# Fitting a minibinder to ribosomal RNA small subunit methyltransferase E

How does a small helical protein grip a surface that mixes acidic side chains, loop backbone and nonpolar patches? Polar groups that give up water need new partners, while nonpolar ones need a close fit. Bacterial ribosomal RNA small subunit methyltransferase E poses this problem to an 83-residue minibinder. Every structure here is predicted, and every statement about binding is inferred from those structures without measurement.

Target sequence: MNLIILFESDYIEERKVRLTGRRFEHIISVHRASIGDRLRVGMLNGKIGEGYITQLNDNFLEMEISLTDNPPSPSNVQLILAMPRPKALKRIIQDVTTMGIKKIYIIKTWRVEKSFWSSPVLEEDNLFEHMILGLEQGKDTILPEIRIVKLFKPFVEDEIPVIIKNTRAIVGHPMSKKECPRDIEEPVTLAIGPEGGFIPYEIELLEKQGFESVSLGNRILRVETAIPFILGRFS

Starting binder: QGGMTRDQLIFFSEVMRKYFLKYQKELMEEYGLSEEELKRTFMKGYLYVFRNGEKIRKITSEKEIEKMILKLFKEGFLKELAK

In silico complex, binder last:
């Protein structure tokens, strides 16, 4: 069963929350919960534990809360992602959040479609919604940090050296003859290009900073398929 | 570099919970807010503080965090109420 994420504003007393809206409706319809039932809950950017339903009516439910468990450890992978198609970004954010990714850089590269930057998917509320769904699925409470990067060259030259420090920096590039590595125990910085790929200049700049170019084999993978495939390969 | 550590995030979230409980009734009465309006505005303020995590990461006491959060949240909270 998915974790139920609690917000600070759900609290009505020190150890009691009241839920309405989507989470209330979900608990009633999917969990088919009643008074006295125990649910797995977690506070956003907080601990995980149990909620006991103490009151239930047509408008809300209340739970007594006990949060004692730490959230799962983060993935060792941080993601640098060229802005993909908006539908793909929606899925990618949920999937990588579920898989424990905590640092995501959405970057602008030459072959990113200009129209993608005007999509509502980039609005803070929409990104937040997708991250929450990802956390609920992954039984996690720690919100990833997403940063939108407007200028590729200054980012790679000025910030990347610090960002990738003490990580194995890997960039997906279909023309590379080096196969994507397996079973990586050290921290990883993974860079993924747009559907049309990085241009040669961009690959060269990343490689100059220490990125290894790797391919994912002979099949062409959509970005939203490539990311979970690569993350599974690293584990 | 950047945002808060995991321990700081957990501590921050506990401080925010205590802050909400402490000021909930005061904010509703002072601004004439419904429960849903308060929750929405509080969540917006929470995310504002979270995105500005660099400002918090150097502060280790609950009281100092509460003061900074109150200032940042009040600025954002008042802006949201002006809609």
């Amino acid at each position: 069963m998915n974790l139920i994420i609690l917000f600070e504003s759900d609290y009505i007393e020190e150890r009691k929350v009241r839920l309405t809206g989507r989470r209330f409706e979900h608990i009633i319809s999917v969990h088919r919960a009643s008074i006295g039932d125990r649910l797995r809950v977690g506070m956003l950017n907080g601990k995980i534990g149990e909620g006991y339903i103490t009151q239930l009516n047509d408008n809300f439910l209340e739970m007594e809360i006990s949060l004692t468990d730490n959230p799962p450890s983060p993935s060792n992978v941080q993601l640098i992602l060229a802005m993909p198609r908006p539908k793909a970004l929606k899925r990618i954010i949920q999937d990588v959040t579920t898989m424990g990714i905590k640092k995501i850089y959405i970057i602008k590269t030459w072959r990113v479609e200009k129209s993608f930057w005007s999509s509502p998917v980039l609005e803070e509320d929409n990104l937040f919604e997708h991250m929450i769904l990802g956390l609920e699925q992954g039984k996690d409470t720690i919100l990833p940090e997403i940063r939108i990067v407007k200028l590729f060259k200054p980012f790679v030259e000025d910030e990347i050296p610090v960002i990738i420090k003490n990580t194995r920096a890997i960039v997906g590039h279909p023309m590379s003859k080096k196969e994507c590595p397996r079973d990586i125990e050290e921290p990883v910085t993974l860079a993924i290009g747009p559907e049309g790929g990085f241009i040669p200049y961009e690959i060269e700049l990343l490689e100059k900073q220490g990125f290894e170019s790797v391919s994912l084999g002979n099949r062409i993978l959509r970005v939203e398929t490539a990311i979970p495939f690569i993350l599974g390969r690293f584990s | 570099q950047g945002g808060m550590t995991r321990d700081q995030l957990i501590f921050f979230s506990e401080v925010m919970r205590k802050y909400f409980l402490k000021y909930q009734k005061e904010l509703m009465e002072e601004y004439g807010l419904s429960e849903e309006e308060l929750k929405r505005t509080f969540m917006k303020g929470y995310l504002y503080v979270f995105r500005n995590g660099e400002k918090i990461r150097k502060i280790t006491s609950e009281k100092e965090i509460e003061k900074m959060i109150l200032k940042l949240f009040k600025e954002g909270f008042l802006k949201e109420l002006a809609k």

Each mutant is compared with the reference, the best design so far. Mutations always belong to the binder.

## Along the target's loops

Binder Ser13, in the first helix, hydrogen-bonds to the backbone of target Leu44 and Asn45. What does Ser13→Tyr do? It is predicted to diminish binding sharply, so serine stays. No reliable placement emerges for the mutant, probably because a ring cannot fit so close to the target's backbone.

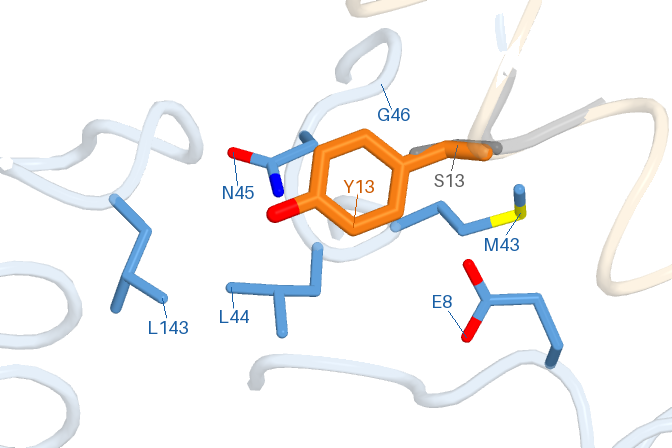
Ser13→Tyr overlaid on the reference pose, with the old side chain gray, the new one orange, and target residues including Leu44 and Asn45 blue. Here and below, any dashes link polar atoms that lie close in one sampled model; only those that persist from model to model count as bonds in the text.

Binder Arg6 touches target Pro72 and Pro74, Phe50 rests on target Leu143, and Tyr23 has no lasting partner. What comes of Arg6→Gln, Tyr23→His and Phe50→His together? They are expected to enhance affinity, and the mutant becomes the reference. Gln6 keeps the backbone hydrogen bond to Pro72 and adds target Ile142, while His50 hydrogen-bonds to the Leu143 backbone and reaches target Glu145. His23 remains unengaged. The added contacts may explain the gain, though no single mutation can be credited.

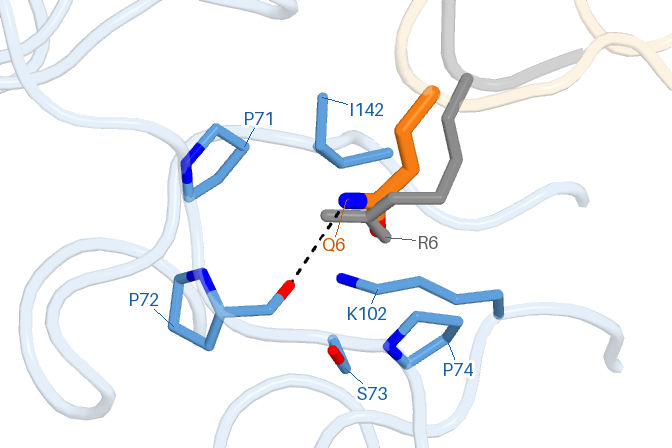
Arg6→Gln beside target Pro72, Pro74 and Ile142.

Binder Leu9 only grazes target Asn45 and Ile142. How does Leu9→Ala fare alongside His50→Val, which replaces the partner of Leu143 and Glu145? The pair is predicted to diminish binding and is dropped. Ala9 sits against Asn45 and Val50 against Leu143, but the histidine's hydrogen bond and Glu145 contact vanish, a plausible cost.

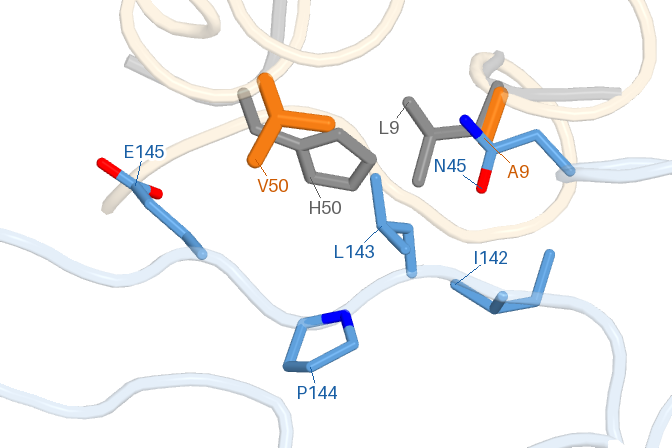
His50→Val and Leu9→Ala near target Asn45, Leu143 and Glu145.

## Around the acidic patches

Binder Arg17 forms a salt bridge with target Glu14 and lies against target Glu8, Tyr11 and Met43, while Phe20 covers target Glu8 and Ser9. What follows from Arg17→Tyr with Phe20→Ile? Expected affinity is greatly reduced, and the reference stands. Tyr17 retains only Glu8 and Tyr11, and Ile20 just brushes Glu8. These losses seem to outweigh a new bridge from binder Lys44 to target Asp125.

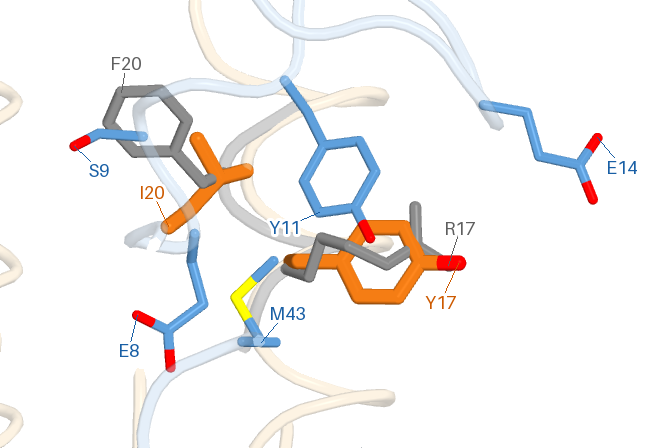
Arg17→Tyr and Phe20→Ile facing target Glu8, Ser9, Tyr11 and Glu14.

Binder Leu47 leans on target Glu124. What if Leu47→Ile joins Ser13→Lys and Arg17→Gln, which change the partners of target Leu44 and Glu14? The combination is predicted to diminish binding severely and is set aside. The model finds no convincing complex; crowding at position 13 and loss of the arginine's charge are both candidate causes.

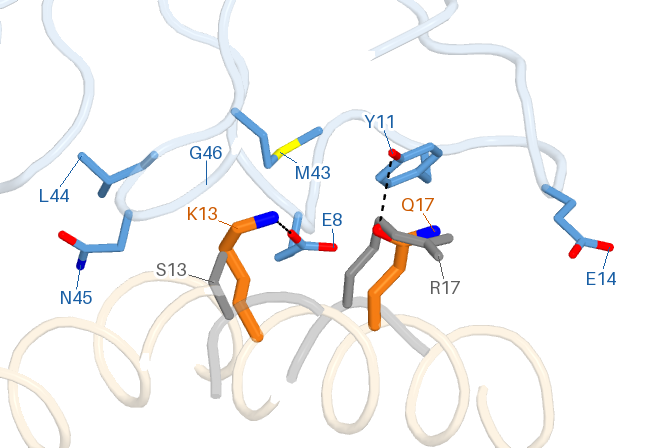
Ser13→Lys and Arg17→Gln near target Glu14, Leu44 and Asn45.

The binder's own Glu14 skims target Met43, its Leu21 lies across target Tyr11, Ile12 and Glu13, and its Arg51 pairs with target Glu124. How do Glu14→Lys, Leu21→Ile and Arg51→Gly perform? They are expected to reduce affinity greatly and are not kept. The bound position becomes uncertain. Glycine cannot form the salt bridge and may loosen the second helix, although the other mutations could contribute.

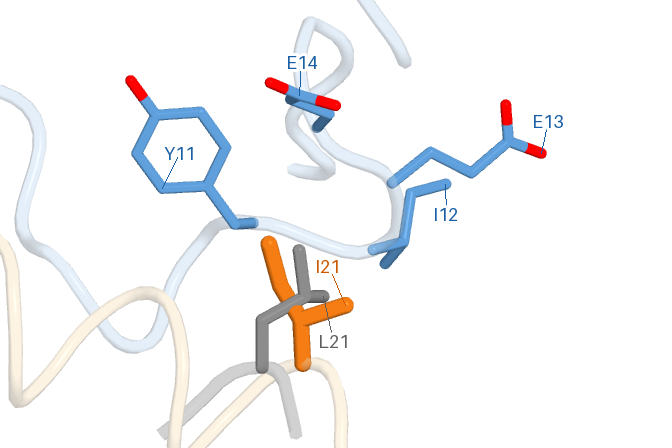
Leu21→Ile beside target Tyr11, Ile12 and Glu13.

## The contact face and its surroundings

Neither binder Glu36 nor Ile59 touches the target consistently. What is the effect of Glu36→Lys with Ile59→Leu? This mutant is predicted to boost binding and takes over as the reference. Neither new residue makes a lasting contact, so the interface offers no direct explanation. A more positive binder may suit this acidic site, but that is conjecture.

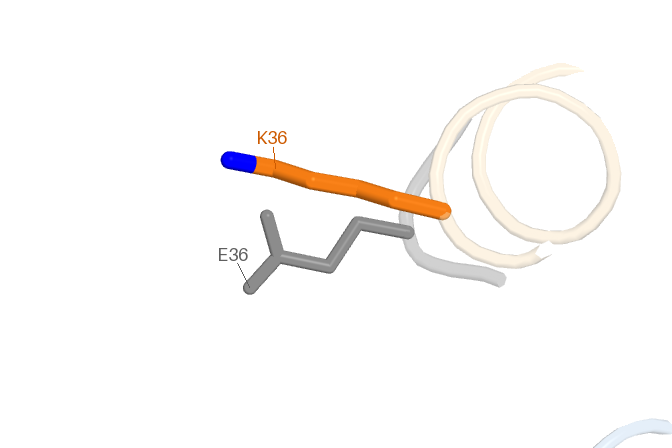
Glu36→Lys, with no target residue near enough to draw.

Binder Gln6 hydrogen-bonds to the backbone of target Pro72, and Phe20 still covers target Glu8 and Ser9. Where do Gln6→Glu and Phe20→Leu lead? Predicted binding is strongly diminished, leaving the reference in place. No dependable docked arrangement appears. Possible reasons are that glutamate cannot donate a hydrogen bond to a proline carbonyl and that leucine lacks the ring's broad face.

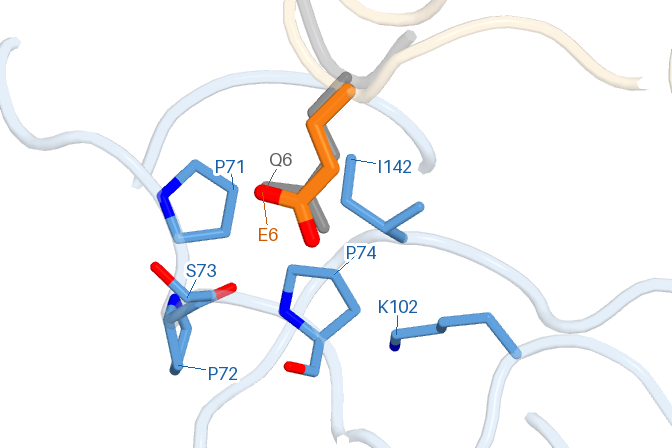
Gln6→Glu near target Pro72, Pro74 and Ile142.

Binder Phe42 rests on target Glu8, and Leu21 spans target Tyr11 through Glu13. What about Leu21→Gln with Phe42→Ala? The pair is expected to reduce affinity and is discarded. Gln21 holds only Glu13, Ala42 hardly reaches Glu8, and binder His50 loses a hydrogen bond to target Asn45. Thinner nonpolar packing is a likely cause.

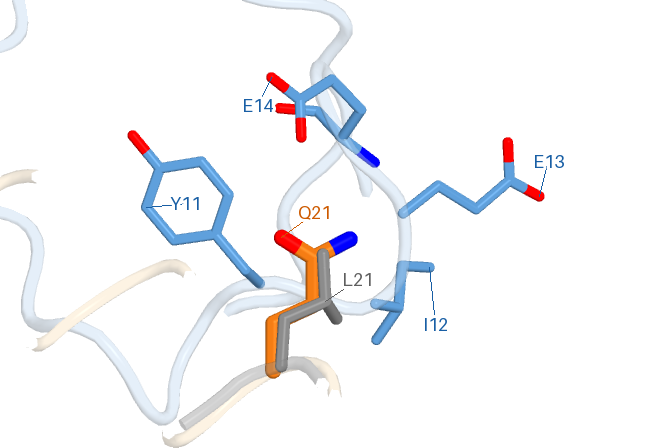
Leu21→Gln against target Tyr11, Ile12 and Glu13.

Binder Arg40 makes a salt bridge with target Asp125. How does Arg40→Tyr compare? It is predicted to diminish binding, so arginine remains. Tyrosine touches and hydrogen-bonds to Asp125, and binder Lys44 gains a bridge to it, yet these apparently fall short of the original charge pair.

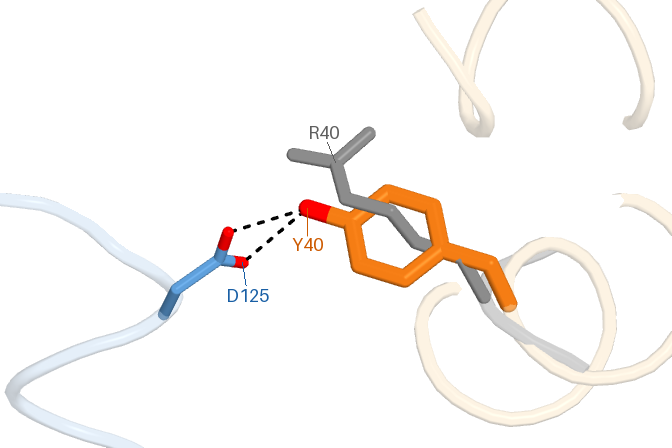
Arg40→Tyr next to target Asp125.

Binder Gln24 has no regular partner on the target. Does Gln24→Lys alter anything? Expected affinity is essentially unchanged, and the reference keeps glutamine. Lysine finds no partner either, suggesting that extra positive charge does not help everywhere.

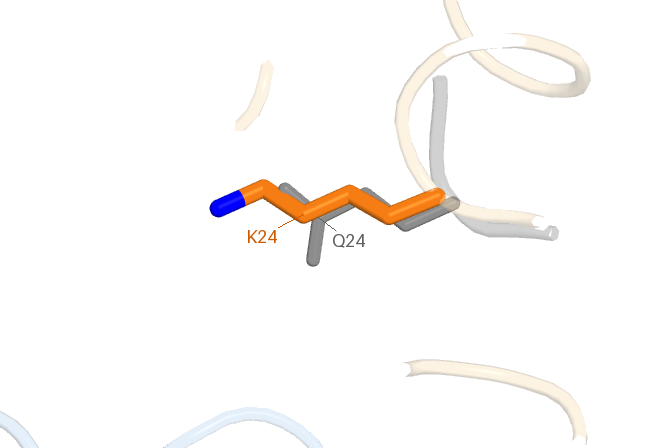
Gln24→Lys, with no target residue close enough to show.

Binder Leu9 still makes only glancing contact with target Asn45 and Ile142. What happens with Leu9→Phe? It is predicted to boost binding substantially, giving a new reference. The ring settles against both residues, probably filling space that leucine leaves open. Nearby, binder Gln6 moves its backbone hydrogen bond from target Pro72 to Pro71, and binder Met16 gains contact with target Glu8.

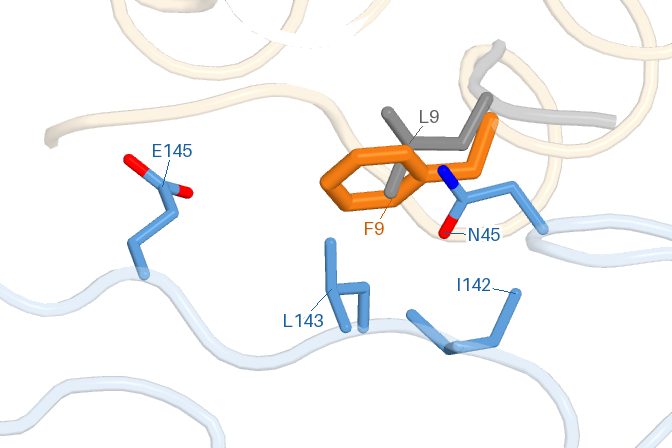
Leu9→Phe beside target Asn45 and Ile142.

## Across both helices and the amino terminus

With binder Phe20 on target Glu8 and Ser9, and Arg51 bridged to target Glu124, what do Phe20→Trp and Arg51→Glu bring? They are expected to reduce affinity steeply, and neither is retained. Trp20 preserves the packing and adds a hydrogen bond to the backbone of target Tyr11, but Glu51 puts a negative charge beside Glu124. Repulsion is the likelier cause, though tryptophan is not tested alone.

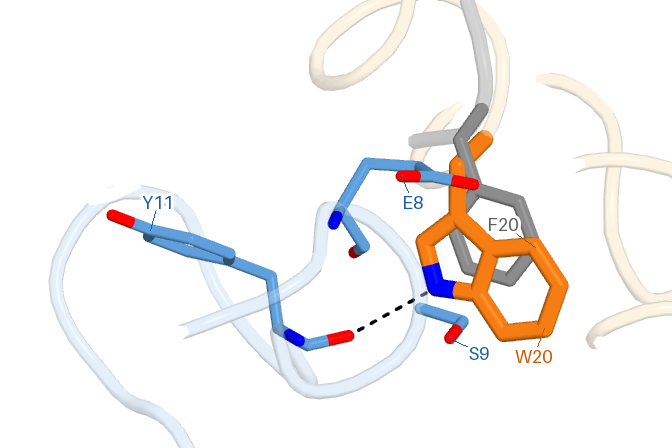
Phe20→Trp over target Glu8, Ser9 and Tyr11.

Binder Lys44 bridges target Glu124 and Asp125, while Ser13 and Arg17 hold target Leu44 and Glu14, respectively. How does a mutant with Ser13→Tyr, Arg17→Thr and Lys44→Glu behave? Predicted binding is drastically diminished, and the reference holds. The binder cannot be placed with confidence. Tyr13 alone has that effect in the starting design, and giving up the salt bridges probably compounds it.

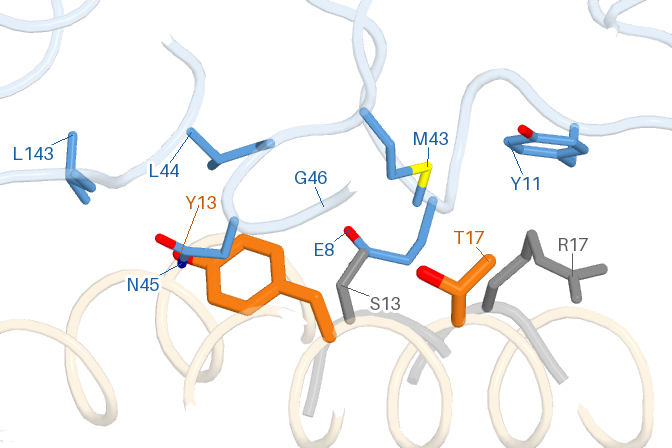
Ser13→Tyr and Arg17→Thr overlaid on the reference pose near target Tyr11, Leu44 and Asn45.

Binder Gln1 hydrogen-bonds through its backbone to target Lys103. What does Gln1→Met change? It is expected to reduce affinity by a wide margin, so glutamine stays. Met1 scarcely meets Lys103, binder Gln6 returns from target Pro71 to Pro72, and binder Met16 leaves target Glu8. The binder may sit differently, but the contacts do not readily explain so large a loss.

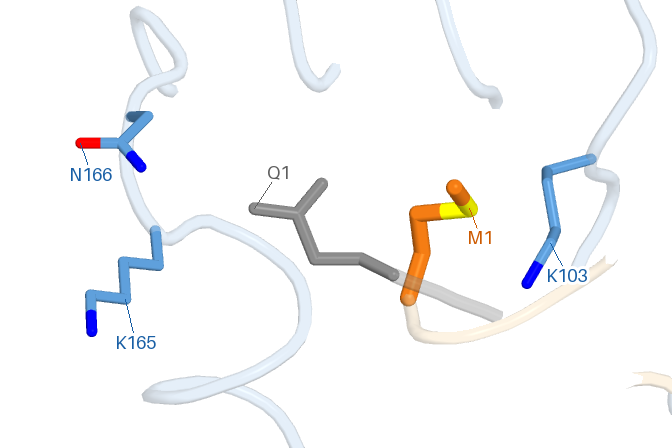
Gln1→Met near target Lys103, Lys165 and Asn166.

## The interface as a whole

The best design carries Arg6→Gln, Leu9→Phe, Tyr23→His, Glu36→Lys, Phe50→His and Ile59→Leu. Together they are predicted to boost binding greatly over the start, with a confidently modelled interface.

Final binder: QGGMTQDQFIFFSEVMRKYFLKHQKELMEEYGLSEKELKRTFMKGYLYVHRNGEKIRKLTSEKEIEKMILKLFKEGFLKELAK

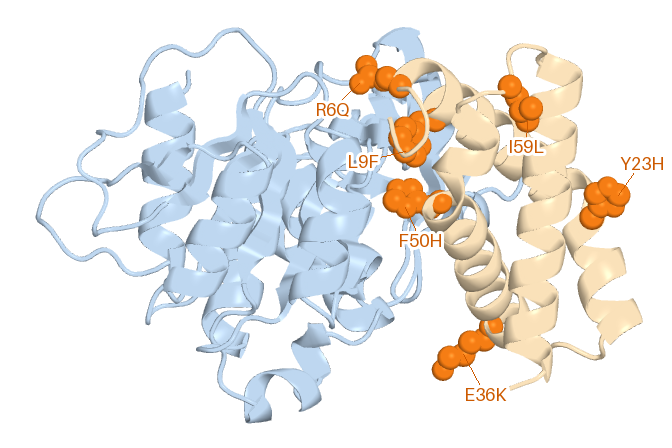
The final complex, with the target pale blue, the binder pale orange, and side chains that differ from the start as orange spheres.

What does this target want from a binder? Along its loops, the predictions favor a small serine at binder position 13 and an aromatic ring at 9, the clearest gain from a single mutation. They also favor side chains that can hydrogen-bond to target backbone, such as Gln6 and His50, although that evidence comes from combined mutations.

Around the acidic patches, the favored designs offer positive partners: binder Arg17 for target Glu14, and binder Arg40, Lys44 and Arg51 for the target's Glu124 and Asp125 region. They retain nonpolar bulk at binder positions 20, 21 and 42, along with glutamine at position 1.

The predictions argue against large side chains at binder position 13, acidic residues facing target Glu124 or Asp125, and trading away established salt bridges, even when the replacement makes contacts of its own.